Substitutions at the interface of a nanobody with a DUF4398 protein

The starting design is a nanobody (VHH) modelled with all three CDR loops against a helical surface of its target, a DUF4398 domain-containing protein from Nitrospiraceae. All structures and effects described here come from computation, and are plausible but untested by experiment.

Target sequence: MSQSVKRAQRNSHTGIYTVLCVWSFLMAGCQEPPIHQLQEARQAVEKAKREGAYTYAPDLYSLAESELTVGEEEFYNQSRKIFWARDYSMATRLMMLAQTDAHQALALAQDEKQKSSM

Starting nanobody: QVQLQESGGGLVQAGGSLRLSCAASGRTEELVAVGWFRQAPGKEREFVTAINLLTGYTNYADSVKGRFTISRDNAKNTAYLQMNSLKPEDTAVYYCAGSTISIRPSPSSYAYWGQGTQVTVSS

Backbone model:
Amino acid sequence: MSQSVKRAQRNSHTGIYTVLCVWSFLMAGCQEPPIHQLQEARQAVEKAKREGAYTYAPDLYSLAESELTVGEEEFYNQSRKIFWARDYSMATRLMMLAQTDAHQALALAQDEKQKSSM
Amino acid sequence: QVQLQESGGGLVQAGGSLRLSCAASGRTEELVAVGWFRQAPGKEREFVTAINLLTGYTNYADSVKGRFTISRDNAKNTAYLQMNSLKPEDTAVYYCAGSTISIRPSPSSYAYWGQGTQVTVSS
Repeated sequence: MSQSVKRAQRNSHTGIYTVLCVWSFLMAGCQEPPIHQLQEARQAVEKAKREGAYTYAPDLYSLAESELTVGEEEFYNQSRKIFWARDYSMATRLMMLAQTDAHQALALAQDEKQKSSM
Repeated sequence: QVQLQESGGGLVQAGGSLRLSCAASGRTEELVAVGWFRQAPGKEREFVTAINLLTGYTNYADSVKGRFTISRDNAKNTAYLQMNSLKPEDTAVYYCAGSTISIRPSPSSYAYWGQGTQVTVSS
């Protein structure tokens, strides 16, 4: 126990998180919140919306938006739990799906806009 | 690693109803979407509807909107297609399809397929 805690404390930027993760929770209790994945999913959906995906790729855009919404709800529900009970795996999965579908909605919308302007 | 089995097909008169079932087994936790495609004689397999198993989001082909409803029972690993107000043009083999990504209208996006169930709508 003490050796793994000391080793983790050498990493000053993440040492507080590592110290708070007792060794008995290493597999489940040391999850970082998926802030970067959430940010990327939000940005992808927002960009698709600004580029007209709501109009030119409505089904795929609406699918991506639903995945982001449910993913955000799941992230929030987990973040309200006591630290060692949190499990962000489903929220991360939904954020990844939302990002992928939003990128494809963006690409489809750009293609459909080009066809409409011909 | 996912097996899909359709049931519930048959012969029905125009205006009638049928309910199809798609039971999934194996590594069903990998599935993100389940849907239905249909293929009439001499035609390409076409998208009918799909549901995202994680969010419940549904998508319908225009030709079936308002008449067909897809639903799921995640505890039973089963999806259902309620088909109402059936028309002779709905006659086809209906295939259940499963995807590890998300809903798409293209058959090529679905990794898992059932063997199909015949639906015949007589006038």

Numbering runs sequentially along each chain and follows no antibody scheme. In CDR1, the backbones of E29 and E30 hydrogen-bond to target R93, and V32 rests against target L97. CDR2 covers the target's D59 to V70 stretch and extends to its M90, R93 and L94. CDR3 reaches target L63, E67, D101 and Q104. Each variant carries substitutions in the nanobody and is compared with the parent, the best design up to that point.

The first variant is T55I+S102H+R104N. In the parent, T55 lies against target E67 and V70, S102 contacts target L63 and hydrogen-bonds to E67 and D101, and R104 forms a salt bridge with target D101 and a hydrogen bond with Q104. Predicted affinity falls sharply, and no reliable binding mode emerges. Disruption of the polar CDR3 contacts is a plausible cause, though the three effects cannot be separated.

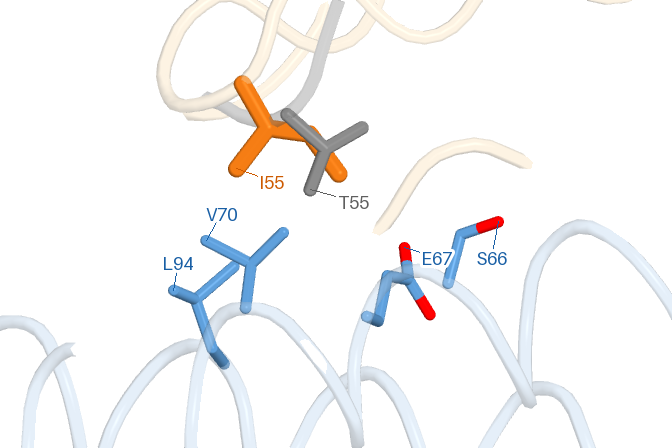
T55I beside target S66, E67, V70 and L94, with the old side chain gray, the new one orange and target residues blue. Throughout, dashed lines are the polar contacts of just the one model drawn; the description keeps to bonds found in a majority of the models.

T55I+I101T+P105R pairs the same change at T55 with substitutions at I101, which only grazes target L97, and P105, which has no stable contact. Predicted affinity rises, and this variant becomes the parent. I55 adds target S66 and L94 to its neighbours, R105 forms a salt bridge with target D59, and T101 makes no lasting contact. Nanobody Y57 also gains a hydrogen bond to target S62. Both the wider nonpolar contact and the new charge pair may contribute.

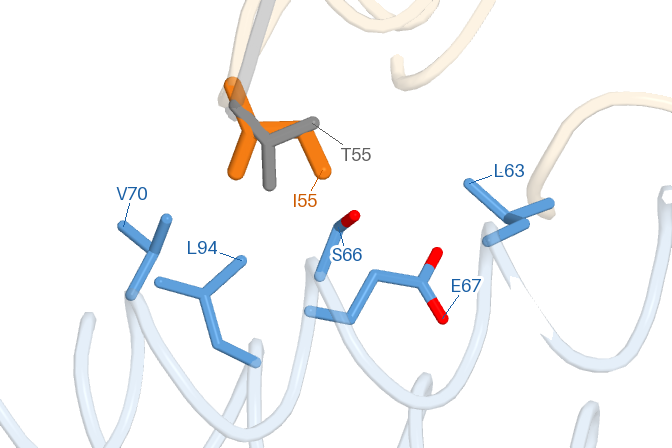
T55I with target L63, S66, E67, V70 and L94.

Y57K replaces a CDR2 tyrosine that hydrogen-bonds to target S62 and the D59 backbone while lying across S62, L63 and S66. Predicted affinity is essentially unchanged, and the parent is kept. Lysine retains the S62 bond and the contacts with S62 and L63, suggesting that a long chain with a polar tip can stand in for the ring.

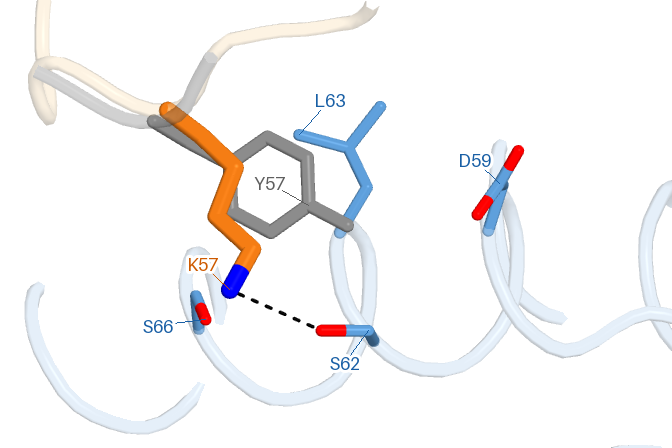
Y57K with target D59, S62, L63 and S66.

Y57S+S102L+R104M alters the same tyrosine, along with S102, now bonded to target E67, and R104, the partner of target D101 and Q104. There is a large fall in predicted affinity, and the complex cannot be modelled with confidence. Leucine and methionine cannot reproduce those polar bonds, and serine covers less surface than tyrosine, so any of the three could be responsible.

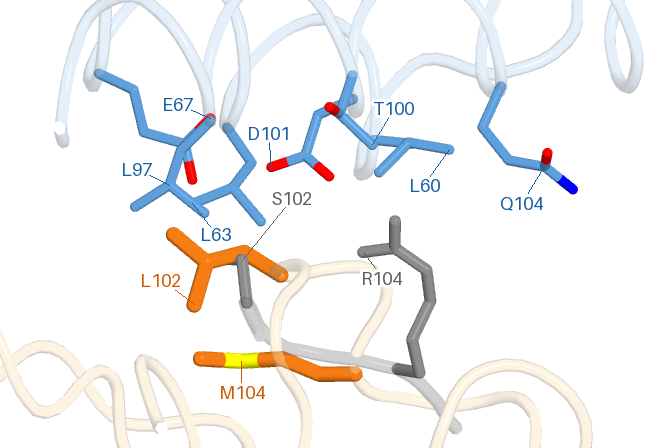
S102L and R104M among target L60, L63, E67, L97, T100, D101 and Q104.

T101A trims a CDR3 residue that has no persistent contact with the target. Predicted affinity rises, and the substitution is carried forward. Alanine makes no such contact either, so the interface does not explain the gain; an effect on loop shape is one possibility.

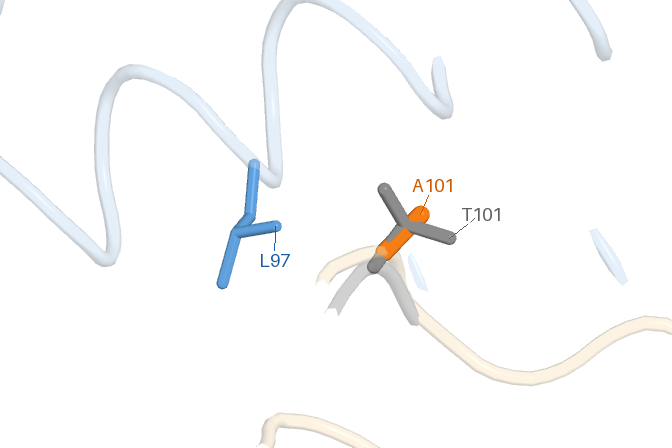
T101A near target L97.

In L31F+I55L+Y57F, the residues replaced are L31, whose backbone bonds to target R93, I55, which meets target S66, E67, V70 and L94, and Y57, with its bonds to target D59 and S62. Predicted affinity falls steeply, leaving the nanobody's placement uncertain. The missing tyrosine hydroxyl, the different branching at 55 and the added bulk at 31 are all candidate causes.

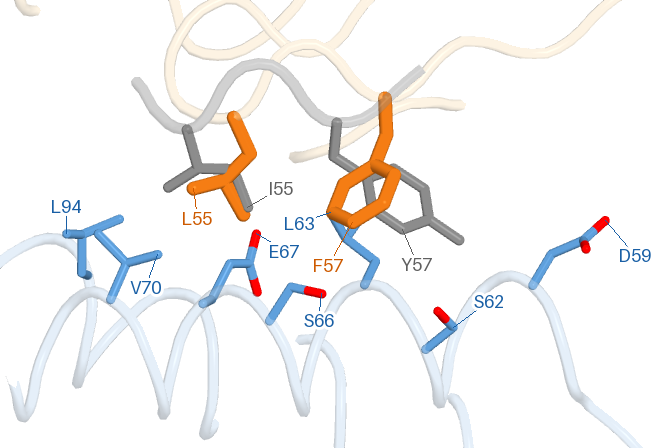
I55L and Y57F with target D59, S62, L63, S66, E67, V70 and L94.

S102R changes only the serine that hydrogen-bonds to target E67. Predicted affinity falls a long way, and no dependable pose is found. Although the acidic E67 and D101 of the target are close by, there may be too little room for arginine.

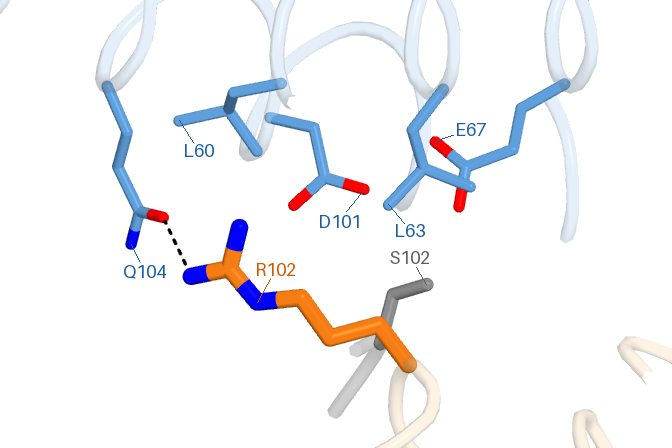
S102R among target L60, L63, E67, D101 and Q104.

S102E puts the opposite charge in place of that E67-bonded serine. Here too the fall in predicted affinity is large. The nanobody adopts a different pose, in which E102 forms a salt bridge with target R93 and contacts L97. Charge repulsion may play a part, but greater size is what all four replacements of S102 so far share, which suggests a tight site.

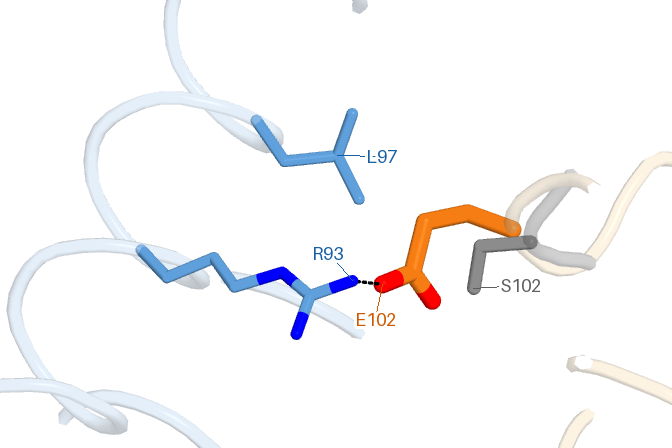
S102E with target R93 and L97, the old binder being laid onto the new pose.

L31I+Y57W+N59F again changes L31 and Y57, with their bonds to target R93, D59 and S62, and also nanobody N59, which hydrogen-bonds to target D59. Predicted affinity falls markedly. I31 only brushes R93, W57 lies against S62 and L63, and F59 rests on D59. None keeps its predecessor's hydrogen bonds, and nonpolar contact apparently fails to compensate.

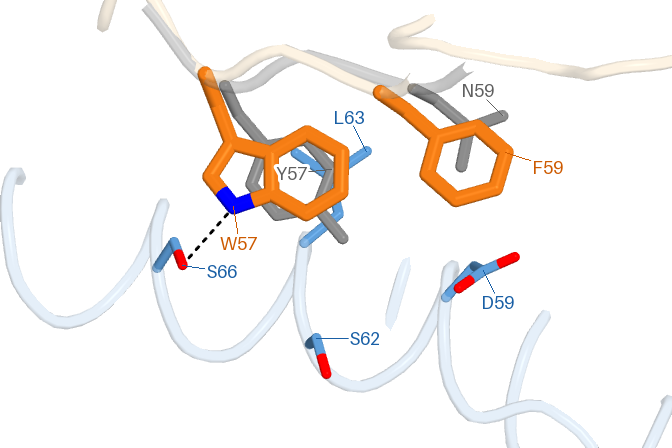
Y57W and N59F with target D59, S62, L63 and S66.

Y57L+N59H+I103F replaces the same two hydrogen-bonding CDR2 residues, plus I103, which lightly touches target L63. Predicted affinity falls far below the parent's, with no trustworthy arrangement of the complex. Leucine lacks a polar tip for target S62, but the bulkier residues at 59 and 103 could matter as much.

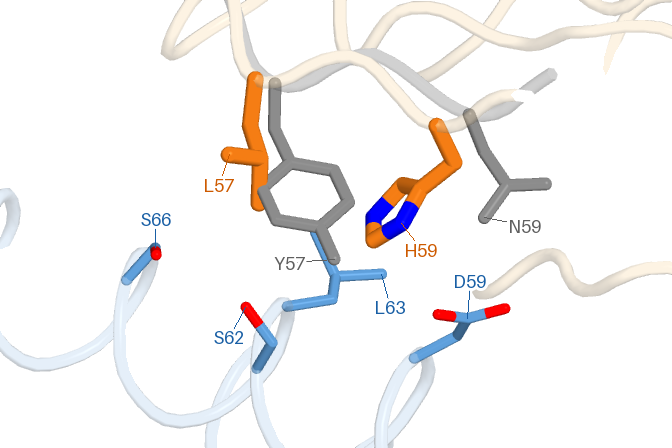
Y57L and N59H with target D59, S62, L63 and S66.

I55A shortens the side chain lying against target S66, E67, V70 and L94. Predicted affinity falls. Alanine reaches only E67 and V70, and nanobody Y57 loses its bond to target S62. This mirrors the changes seen when isoleucine was introduced, and suggests that its bulk both fills this patch and helps seat CDR2.

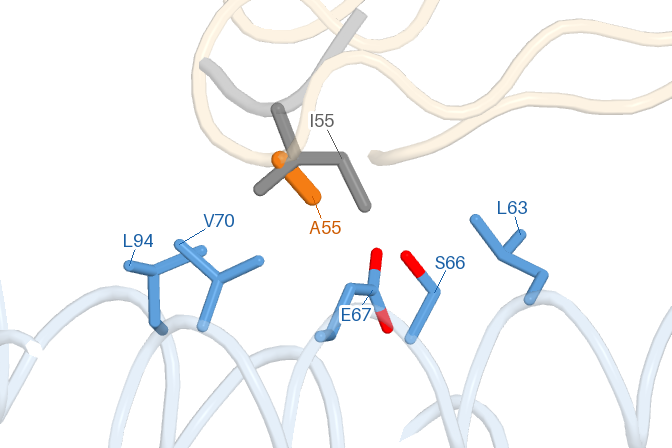
I55A with target L63, S66, E67, V70 and L94.

N52H exchanges a CDR2 asparagine that hydrogen-bonds to target E67. Predicted affinity rises, making this the new parent. Histidine keeps the bond and also lies against E67, while nanobody S102 regains its bond to target D101. The ring probably adds close contact without sacrificing the polar interaction.

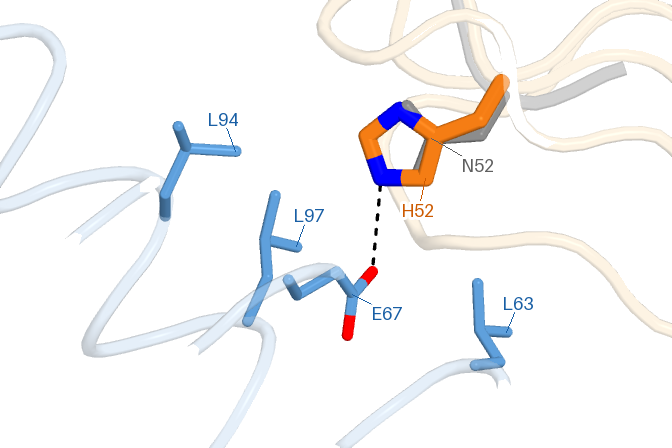
N52H with target L63, E67, L94 and L97.

E29D shortens a CDR1 residue that binds target R93 through its backbone. Predicted affinity holds level, and the parent stays. D29 makes the same bond, as expected of a main-chain interaction.

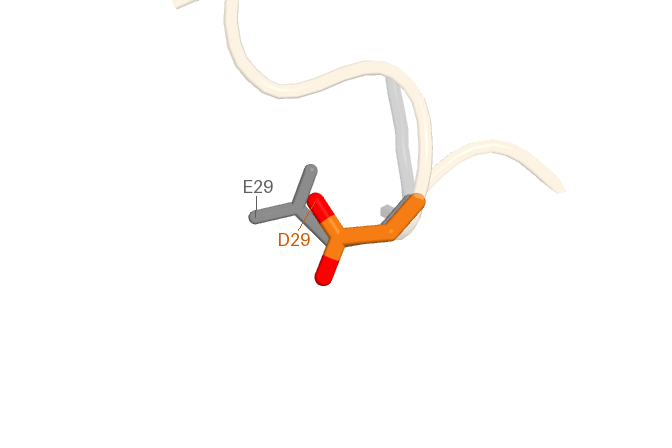
E29D, with no target residue close enough to be drawn.

L54G removes the CDR2 side chain that sits against target M90, R93 and L94. A large fall in predicted affinity follows. Glycine has no stable contact with the target, so the leucine is probably a hydrophobic anchor, although a more flexible loop may add to the loss.

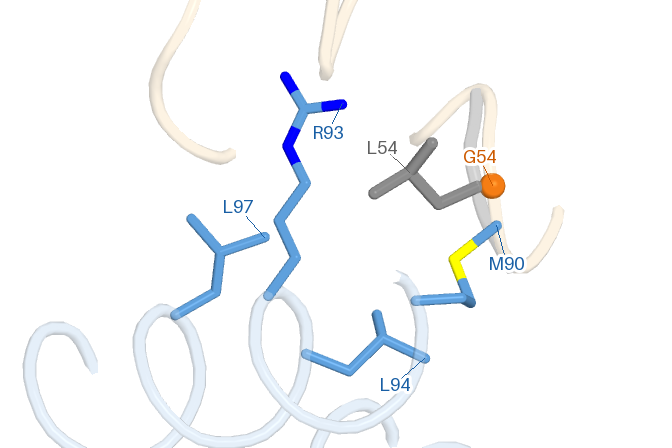
L54G with target M90, R93, L94 and L97.

L31E+N59Q+R104K changes L31, now only in light contact with target R93, N59, bonded to target D59, and R104, bonded to target D101 and Q104. Predicted affinity falls. E31 remains peripheral, Q59 merely skims D59, and K104 keeps the salt bridge but not the Q104 bond. The two lost hydrogen bonds may account for the decline, though neither is tested alone.

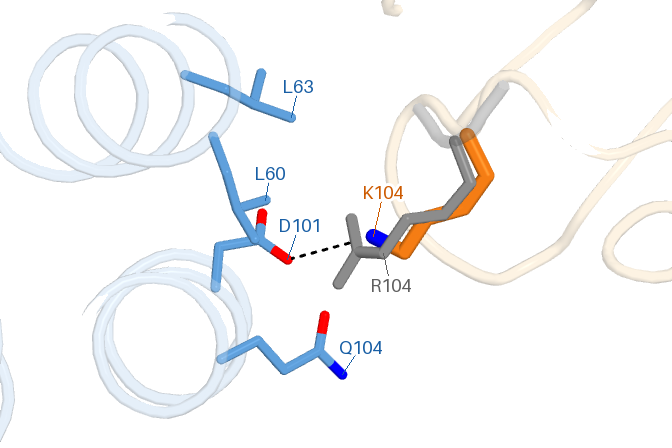
R104K with target L60, L63, D101 and Q104.

E29W places a large aromatic group on the residue whose backbone bonds to target R93. Predicted affinity stays about the same, and the substitution is not adopted. The bond persists, so, as with aspartate, the side chain seems to matter little.

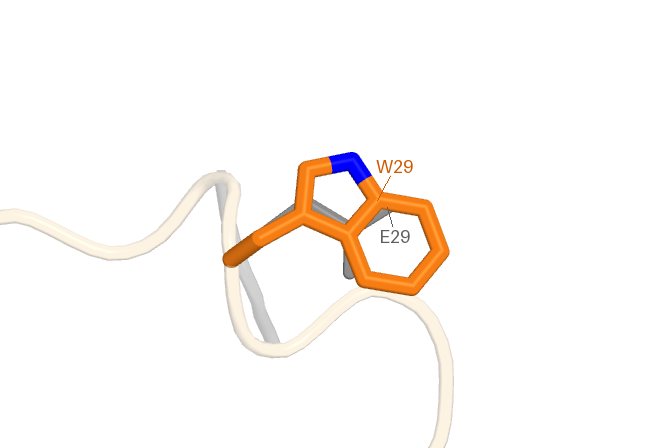
E29W, for which no target residue is near enough to be shown.

The best design overall carries N52H+T55I+I101A+P105R. Its interface is modelled with confidence, and its predicted affinity is far above that of the starting design.

Final nanobody: QVQLQESGGGLVQAGGSLRLSCAASGRTEELVAVGWFRQAPGKEREFVTAIHLLIGYTNYADSVKGRFTISRDNAKNTAYLQMNSLKPEDTAVYYCAGSTASIRRSPSSYAYWGQGTQVTVSS

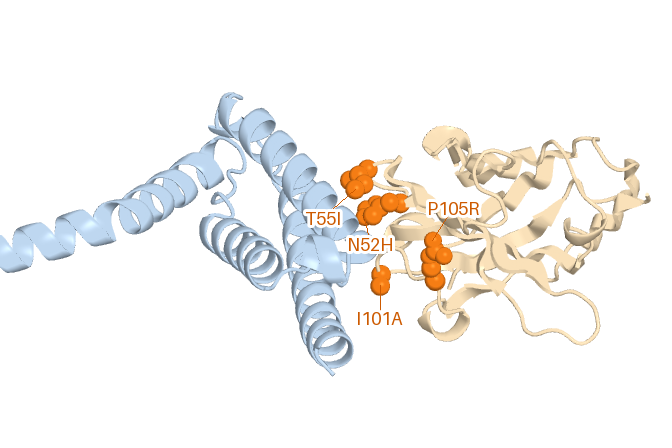
The final complex, with the target pale blue, the nanobody pale orange and side chains that differ from the start as orange spheres.

For this target, the predictions favor a hydrophobic centre in CDR2, with leucine at 54 against target M90, R93 and L94, and isoleucine at 55 against target V70 and L94. They also favor polar partners for the target's acidic residues: histidine at 52 for E67, a small serine at 102 for E67 and D101, and, on evidence from combined substitutions only, arginine at 104 for D101, and asparagine at 59 and arginine at 105 for D59. Nanobody position 57 accepts tyrosine or lysine, both of which bond to target S62, and position 101 prefers alanine to threonine. CDR1 holds target R93 through its backbone, leaving latitude at 29. The changes to avoid are shrinking 54 or 55, putting a large or charged residue at 102, and giving up several interface hydrogen bonds at once.